The starting design is a 66-residue minibinder whose two helices lie against a largely helical surface of a PadR family transcriptional regulator from a Candidatus Bathyarchaeota archaeon.

Target sequence: MTALTIIIGGEKLEGRILKKMHERIIKNFMDIIILAELRHRTMSGYDVISFIHNKFHLLVSSGTVYSLLYSLERNGLIEGKWNERKRTYKLTQKGKKTIETILSANDKIKNFITNILKVQPAPEV

Starting binder sequence: PTETERIKMELAEEAERLLNEMLYHAQTFVGAVRSGDLRLALRAFDRFRKTLRKFYRVAEEILRYE

Folding the sequences together gives this model.
């Protein structure tokens, strides 16, 4: 990335195009990224915002994140509960099955999700 | 000069088209995953991956004109 960007002389334009492509891919796969992380821990909306920012250096609006979490909960893939003033989310059994099924569907999906979306392997005992 | 600029513009337009196409396939994939339609998910992912490869080939061609 850095060495190629420096060499090609069109650094600003081409680097901007590649950065925009990566950002749009991450945004379009946020459902999968969030479901996969919830295999490891519960998360609040703030935790999701922080997780995406720390992992992908991408700032997403709170409205975008909460709309997505609402959609995933409506689909029965995640479950939220209030603990005082904080709503935290965990996978439902349907959510666990959904993410595990797609991660095991074929090697190309697994490799993309693991290597491009930086999803960790399923937790072991 | 003008020939080179025209070719680079055509390549950039193709790259943008491929980016939009691959994101459409990504959206189809995620929707299929959420709905449990594994057959559609596998088909959409295959199309996403092929379109992504085409995008990289176009990006490499743009670099050759730099």
């Amino acid at each position: 990335m850095t060495a190629l960007t420096i060499i090609i002389g069109g650094e600003k334009l081409e680097g901007r195009i590649l950065k925009k492509m990566h950002e749009r891919i991450i945004k379009n796969f946020m459902d999968i990224i969030i479901l996969a992380e919830l295999r490891h821990r519960t998360m609040s909306g703030y935790d999701v915002i922080s997780f995406i920012h720390n992992k992908f250096h991408l700032l997403v609006s709170s409205g975008t994140v909460y709309s997505l979490l609402y959609s995933l909960e409506r689909n029965g893939l995640i479950e939220g509960k209030w603990n005082e003033r904080k709503r935290t989310y965990k996978l439902t059994q349907k959510g666990k099955k959904t993410i595990e099924t797609i991660l095991s569907a074929n090697d190309k999906i697994k490799n993309f999700i693991t290597n491009i979306l930086k999803v960790q392997p399923a937790p072991e005992v | 000069p003008t020939e080179t600029e025209r070719i680079k513009m055509e390549l950039a337009e193709e790259a943008e088209r491929l980016l939009n196409e691959m994101l459409y396939h990504a959206q189809t994939f995620v929707g299929a995953v959420r709905s449990g339609d594994l057959r559609l998910a596998l088909r959409a992912f295959d199309r996403f991956r092929k379109t992504l490869r085409k995008f990289y080939r176009v990006a490499e061609e743009i670099l050759r004109y730099e």

The binder's first helix runs from L19, resting on target M21, to R34, paired with target D31. Its second helix sets F45 and F48 against target F112. All structures and effects described here come from computation, not from experiment. Every swap is in the binder, and each variant is compared with the parent sequence, the best design up to that point.

The first variant combines L23D and L38N. In the first helix, L23 lies against target R24 and I25, while L38, in the second, grazes target I102 and A105. The predicted effect is much stronger binding, and both swaps enter the parent sequence. D23 forms a salt bridge with target R24 and a hydrogen bond with target N28, whereas N38 only brushes target T101. The binder also shifts, pairing its E16 with target K20. Matching an acid to this basic, polar patch probably helps, although the swaps are not tested separately.

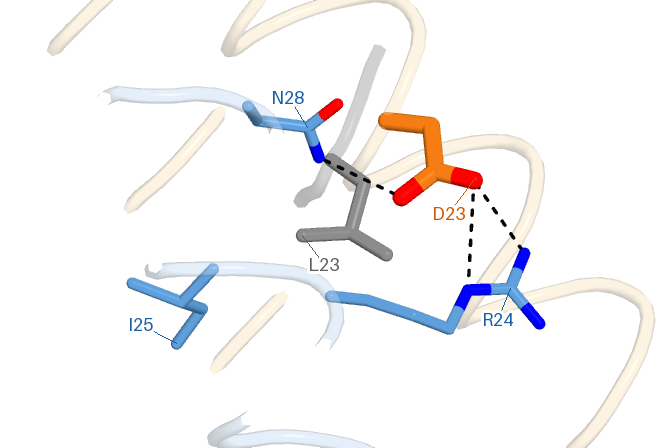
L23D, with the old side chain in gray, the new one in orange, and target R24, I25 and N28 in blue. These views use one predicted model apiece and draw its polar contacts as dashes; the text follows the consensus of the predictions, so the two can differ.

The next swaps are R34S and F48L. Besides its salt bridge, R34 hydrogen-bonds to target S71 and N75 and leans on target L72 and L77; F48 sits against target I25, F29 and F112. For this pair, the computed verdict is strongly unfavorable. No reliable bound arrangement emerges, so the new contacts are unknown. Shrinking two well-engaged side chains at once may remove too much of the interface.

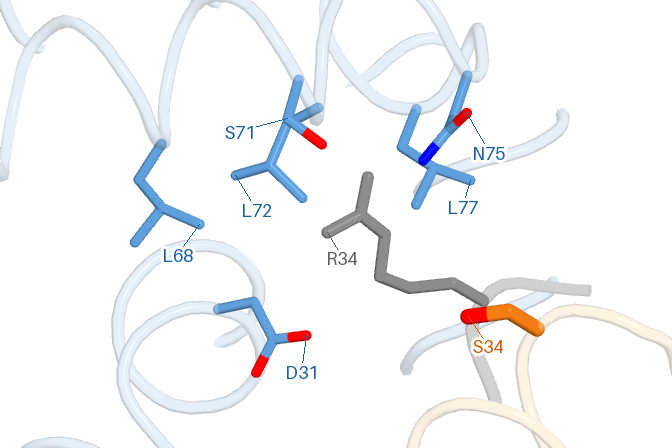
R34S beside target D31, S71, L72, N75 and L77.

V30R and Y56K alter one position in each helix. V30 contacts target F29, D31 and I32, while Y56 touches target L4, I8 and L18 and hydrogen-bonds to the target backbone at E11 and L13. When the swaps are modeled, the complex is greatly destabilized. R30 retains only target D31, and K56 finds no lasting partner. Long, charged side chains seem poor substitutes for this mostly nonpolar packing, though either could be chiefly responsible.

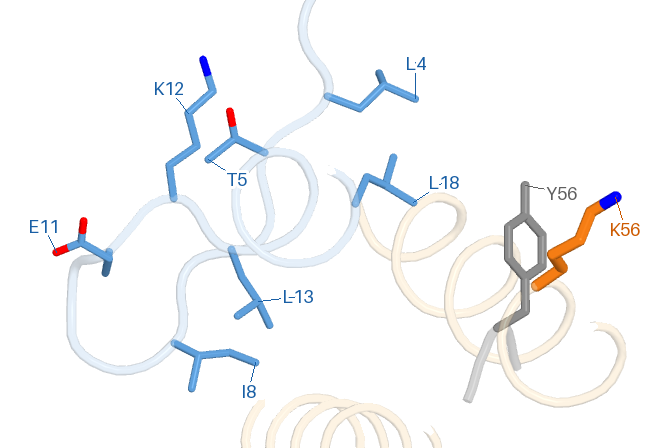
Y56K with target L4, I8, E11, L13 and L18.

Another variant carries R34I, F55V and L63G. R34 holds its polar network around target D31; in the second helix, F55 covers target I17 and M21, and L63 meets target L13. In the model, this combination appears to enhance binding, and all three swaps join the parent sequence. I34 fits against target D31, L72, N75 and L77, V55 keeps target M21, and G63 makes little contact. Binder A15, A59 and I62 now reach target I17, L18 and L13, respectively. Nonpolar packing may stand in for the arginine's polar bonds while the smaller residues let the helices settle differently, but no swap can be credited alone.

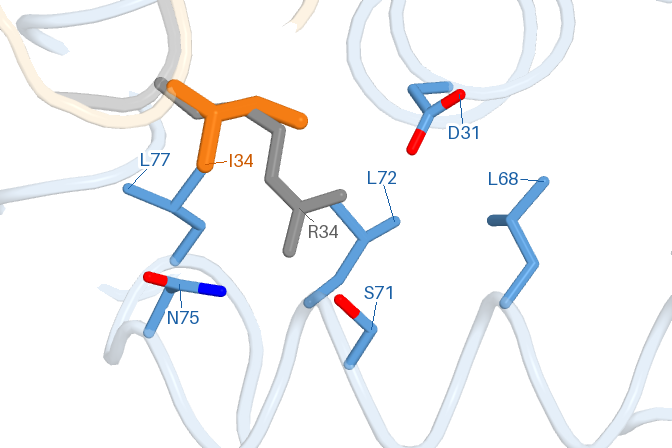
R34I among target D31, S71, L72, N75 and L77.

P1L, I34E and L42I follow. Terminal P1 has no stable target contact, I34 occupies the site just described, and L42, in the second helix, skims target A105, N106 and I109. Predicted binding stays about level, and the parent sequence is retained. E34 still touches target L77 but puts a negative charge near target D31, while L1 and I42 remain peripheral. The contacts do not explain why the like charges carry no evident cost.

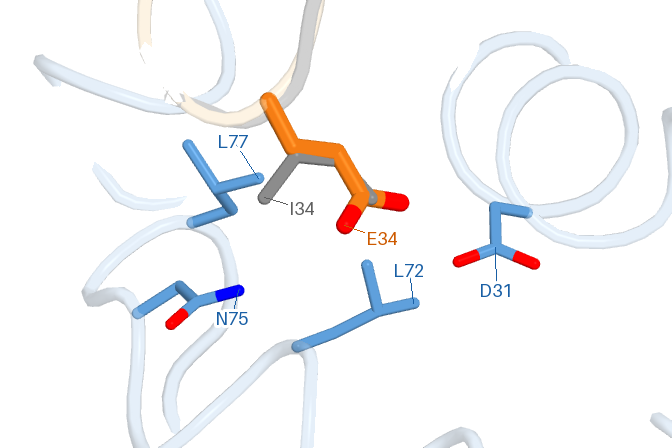
I34E with target D31, L72, N75 and L77.

K8L and R49D replace two basic residues: K8, in the first helix, grazes target L13, and R49, in the second, lies against the similarly charged target K108. In this variant, computed binding is essentially preserved, and neither swap is kept. L8 remains marginal, and D49 forms a salt bridge with target K108. Binder R53 now approaches that same lysine, which may offset the attraction.

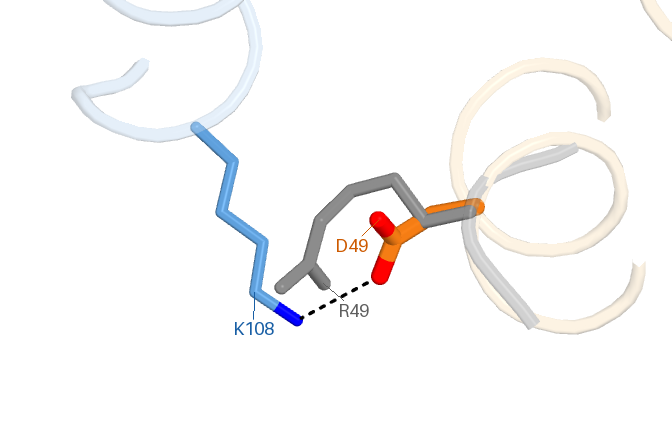
R49D next to target K108.

K8M and N38S change residues that lightly touch target L13 and T101, respectively. The expected effect is that binding becomes neither stronger nor weaker, so the parent sequence stands. M8 still brushes target L13, and S38 has no persistent contact. Both positions probably lie too near the rim to matter much.

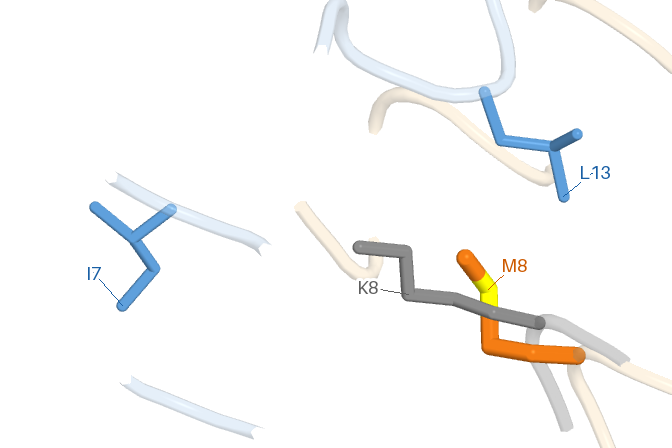
K8M near target I7 and L13.

L19R comes paired with F48Y. L19 spans target K20, M21 and R24, and F48 occupies the nonpolar patch of target I25, F29 and F112. The modeled verdict on binding is strongly unfavorable. R19 brings positive charge up to target R24, Y48 loses target I25, and the salt bridge from binder E16 to target K20 disappears. Charge repulsion and a hydroxyl in oily surroundings are both plausible causes.

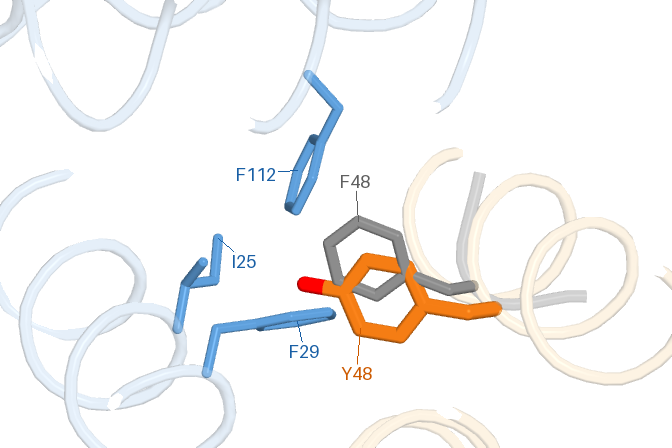
F48Y with target I25, F29 and F112.

The next variant combines F29L, A59K and E66F. In the first helix, binder F29 nestles among target F29, I32, I102 and I109. A59 touches target L18, and terminal E66 hydrogen-bonds to the target backbone at L13 and E14. When these swaps are modeled, the complex is destabilized. L29 no longer reaches target I32 or I102, K59 adds target E14, and F66 moves to target G9 and G10 without the hydrogen bonds. Thinner central packing or the displaced terminus could account for the decline.

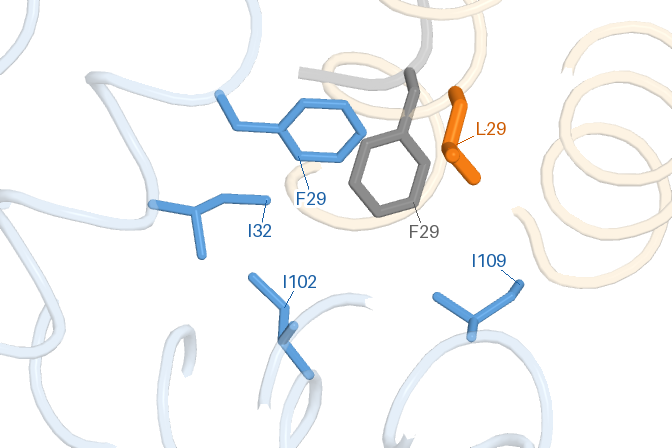
Binder F29L among target F29, I32, I102 and I109.

E5W and V30T both fall in the first helix, where E5 has no regular target partner and V30 rests on target F29 and D31. As modeled, the pair appears to leave binding unaffected, and it is not carried forward. W5 stays off the interface, and T30 reproduces the valine's contacts, presumably because the two have nearly the same branched shape.

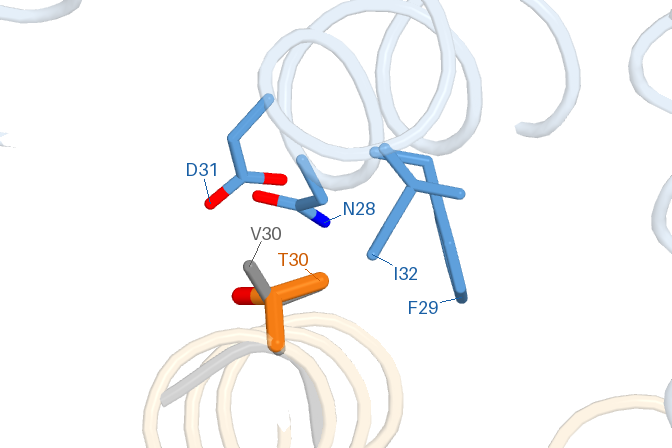
V30T beside target N28, F29, D31 and I32.

Of the residues changed by T4E, R47A and A59M, only A59 consistently meets the target, at its L18. Predicted binding holds roughly steady, leaving the parent sequence in place. E4 and A47 remain unengaged, while M59 spreads across target E14, I17, L18 and M21. Binder Y56 loses target L18, so the methionine may simply trade one contact for another.

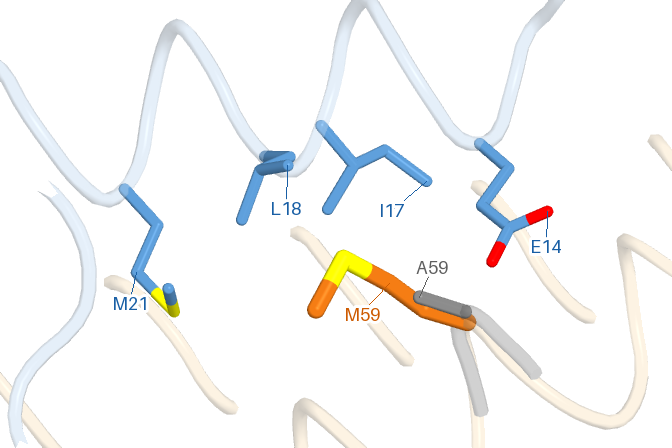
A59M with target E14, I17, L18 and M21.

G31A, V55F and A59I are made together. G31, in the first helix, has no stable target contact, whereas V55 touches target M21 and A59 touches target L18. This variant preserves computed binding and is not adopted. A31 stays uninvolved, F55 regains target I17, and I59 adds target E14 and I17, but binder M22 loses target M21 and I25. Extra bulk again seems to redistribute packing without improving it.

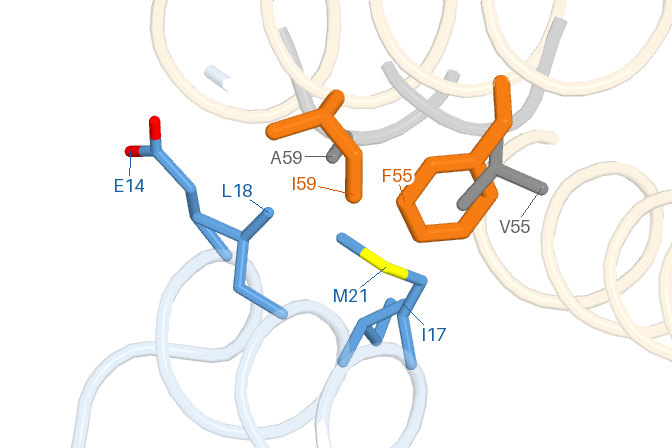
A59I and V55F with target E14, I17, L18 and M21.

V30Y and L52W introduce large rings where V30 meets target F29 and D31 and where L52, in the second helix, meets target M21. The predicted effect is weaker binding. Y30 hydrogen-bonds to target D31 and touches target I32 but leaves target F29, while W52 extends to target I25 and F112. Binder I34 loses target D31 and L72, and binder Y56 loses target M21, suggesting that one or both rings crowd their neighbors.

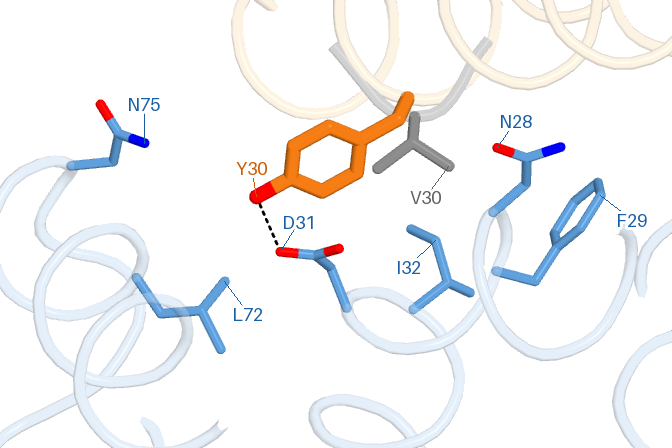
V30Y near target F29, D31, I32 and L72.

L42F and E60F lie along the second helix, with L42 skimming target A105, N106 and I109 and E60 just reaching target E14. Here the computed verdict is neutral, and the parent sequence is unchanged. F42 settles against target I102, A105 and I109, while F60 makes only glancing contact. Why the added packing brings no benefit is not evident from the contacts.

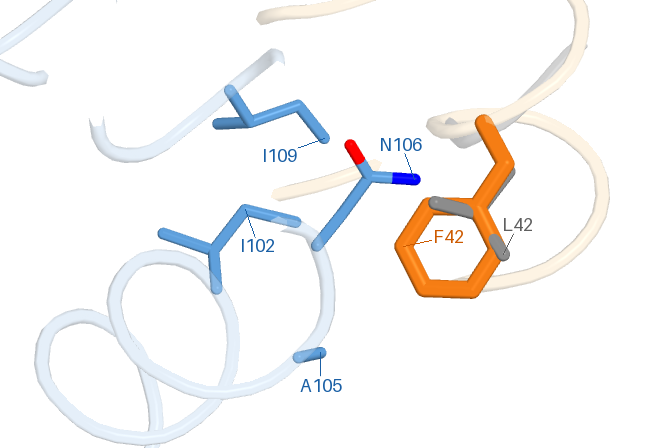
L42F with target I102, A105, N106 and I109.

Q27L and F45Q exchange polar and nonpolar character. Q27, in the first helix, hydrogen-bonds to target N28, and F45 lies across target K108, I109 and F112. Once both are modeled, the complex is greatly destabilized. L27 has no lasting partner; Q45 bonds to the backbone of target K108 and keeps target I109, but loses target F112. The new hydrogen bond apparently cannot repay the combined loss of the aromatic ring and the original bond.

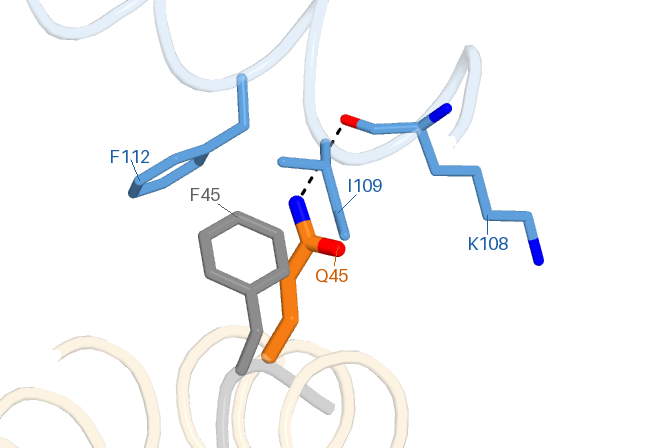
F45Q beside target K108, I109 and F112.

With R49L and G63Y, the residues replaced are the arginine next to target K108 and a glycine that hardly reaches target E14. The modeled pair appears to leave binding much as it was, and neither swap is retained. L49 touches target K108 without the like charge, and Y63 rests on target E14. As with R49D, relieving this repulsion seems to count for little.

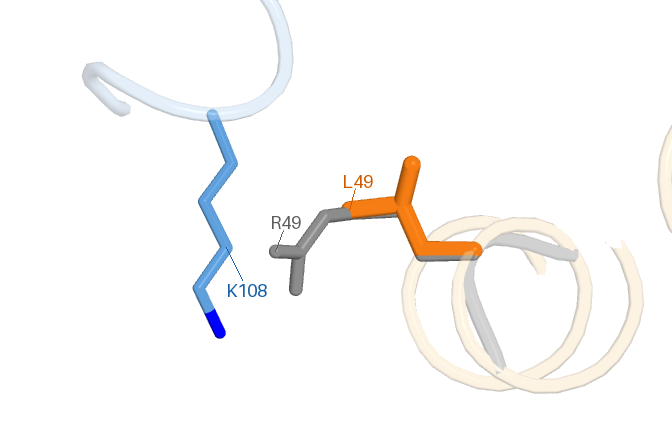
R49L next to target K108.

Q27S, I34W and R49E revisit the hydrogen bond to target N28, the packing around target L72 and L77, and the contact with target K108, respectively. Predicted binding goes down. S27 loses its partner, and E49 forms a salt bridge with target K108. W34 hydrogen-bonds to target D31 and trades target L72 and N75 for target L35 and T98, while binder F29 loses target I32 and I102. Since other variants tolerate changes at position 49, the short serine or the bulky tryptophan is the likelier cause.

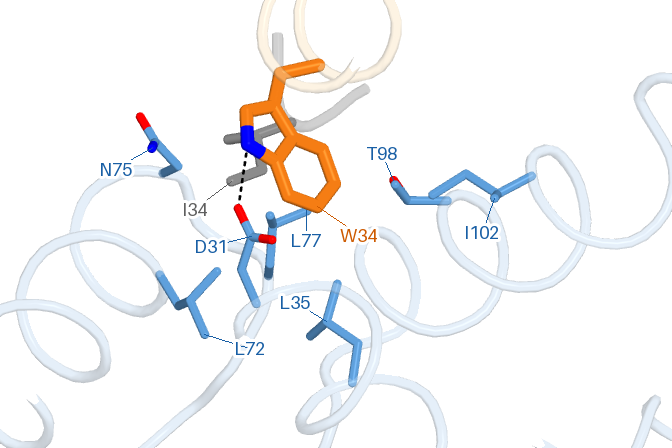
I34W among target D31, L35, L72, N75, L77 and T98.

The best design overall carries L23D, R34I, L38N, F55V and L63G. Its interface is modeled with confidence, and it is predicted to bind far better than the starting design.

Final binder sequence: PTETERIKMELAEEAERLLNEMDYHAQTFVGAVISGDNRLALRAFDRFRKTLRKVYRVAEEIGRYE

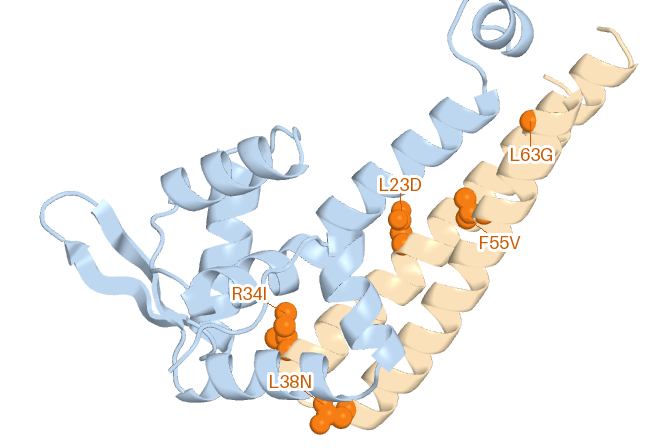
The whole final complex, with the target in pale blue, the binder in pale orange, and side chains that differ from the start as orange spheres.

Although grouped swaps leave individual roles uncertain, the predictions favor a nonpolar center with a matched polar flank. Phenylalanines at binder positions 29, 45 and 48 cover the surface around target F29, I109 and F112, and every variant that makes one smaller or more polar fares worse. Alongside them, binder E16 and D23 complement target K20 and R24, binder D23 and Q27 hydrogen-bond to target N28, and binder L19 and Y56 cover target M21.

Binder position 30 suits a small branched residue, valine or threonine. Position 34 does well with isoleucine and tolerates glutamate, while variants with serine or tryptophan there fall behind. The predictions argue against arginine at binder position 19, large side chains at 30, lysine at 56, and giving up the glutamine at 27. They show little to gain from changing the charge at binder position 49 or adding nonpolar bulk at 42, 55, 59 or 63.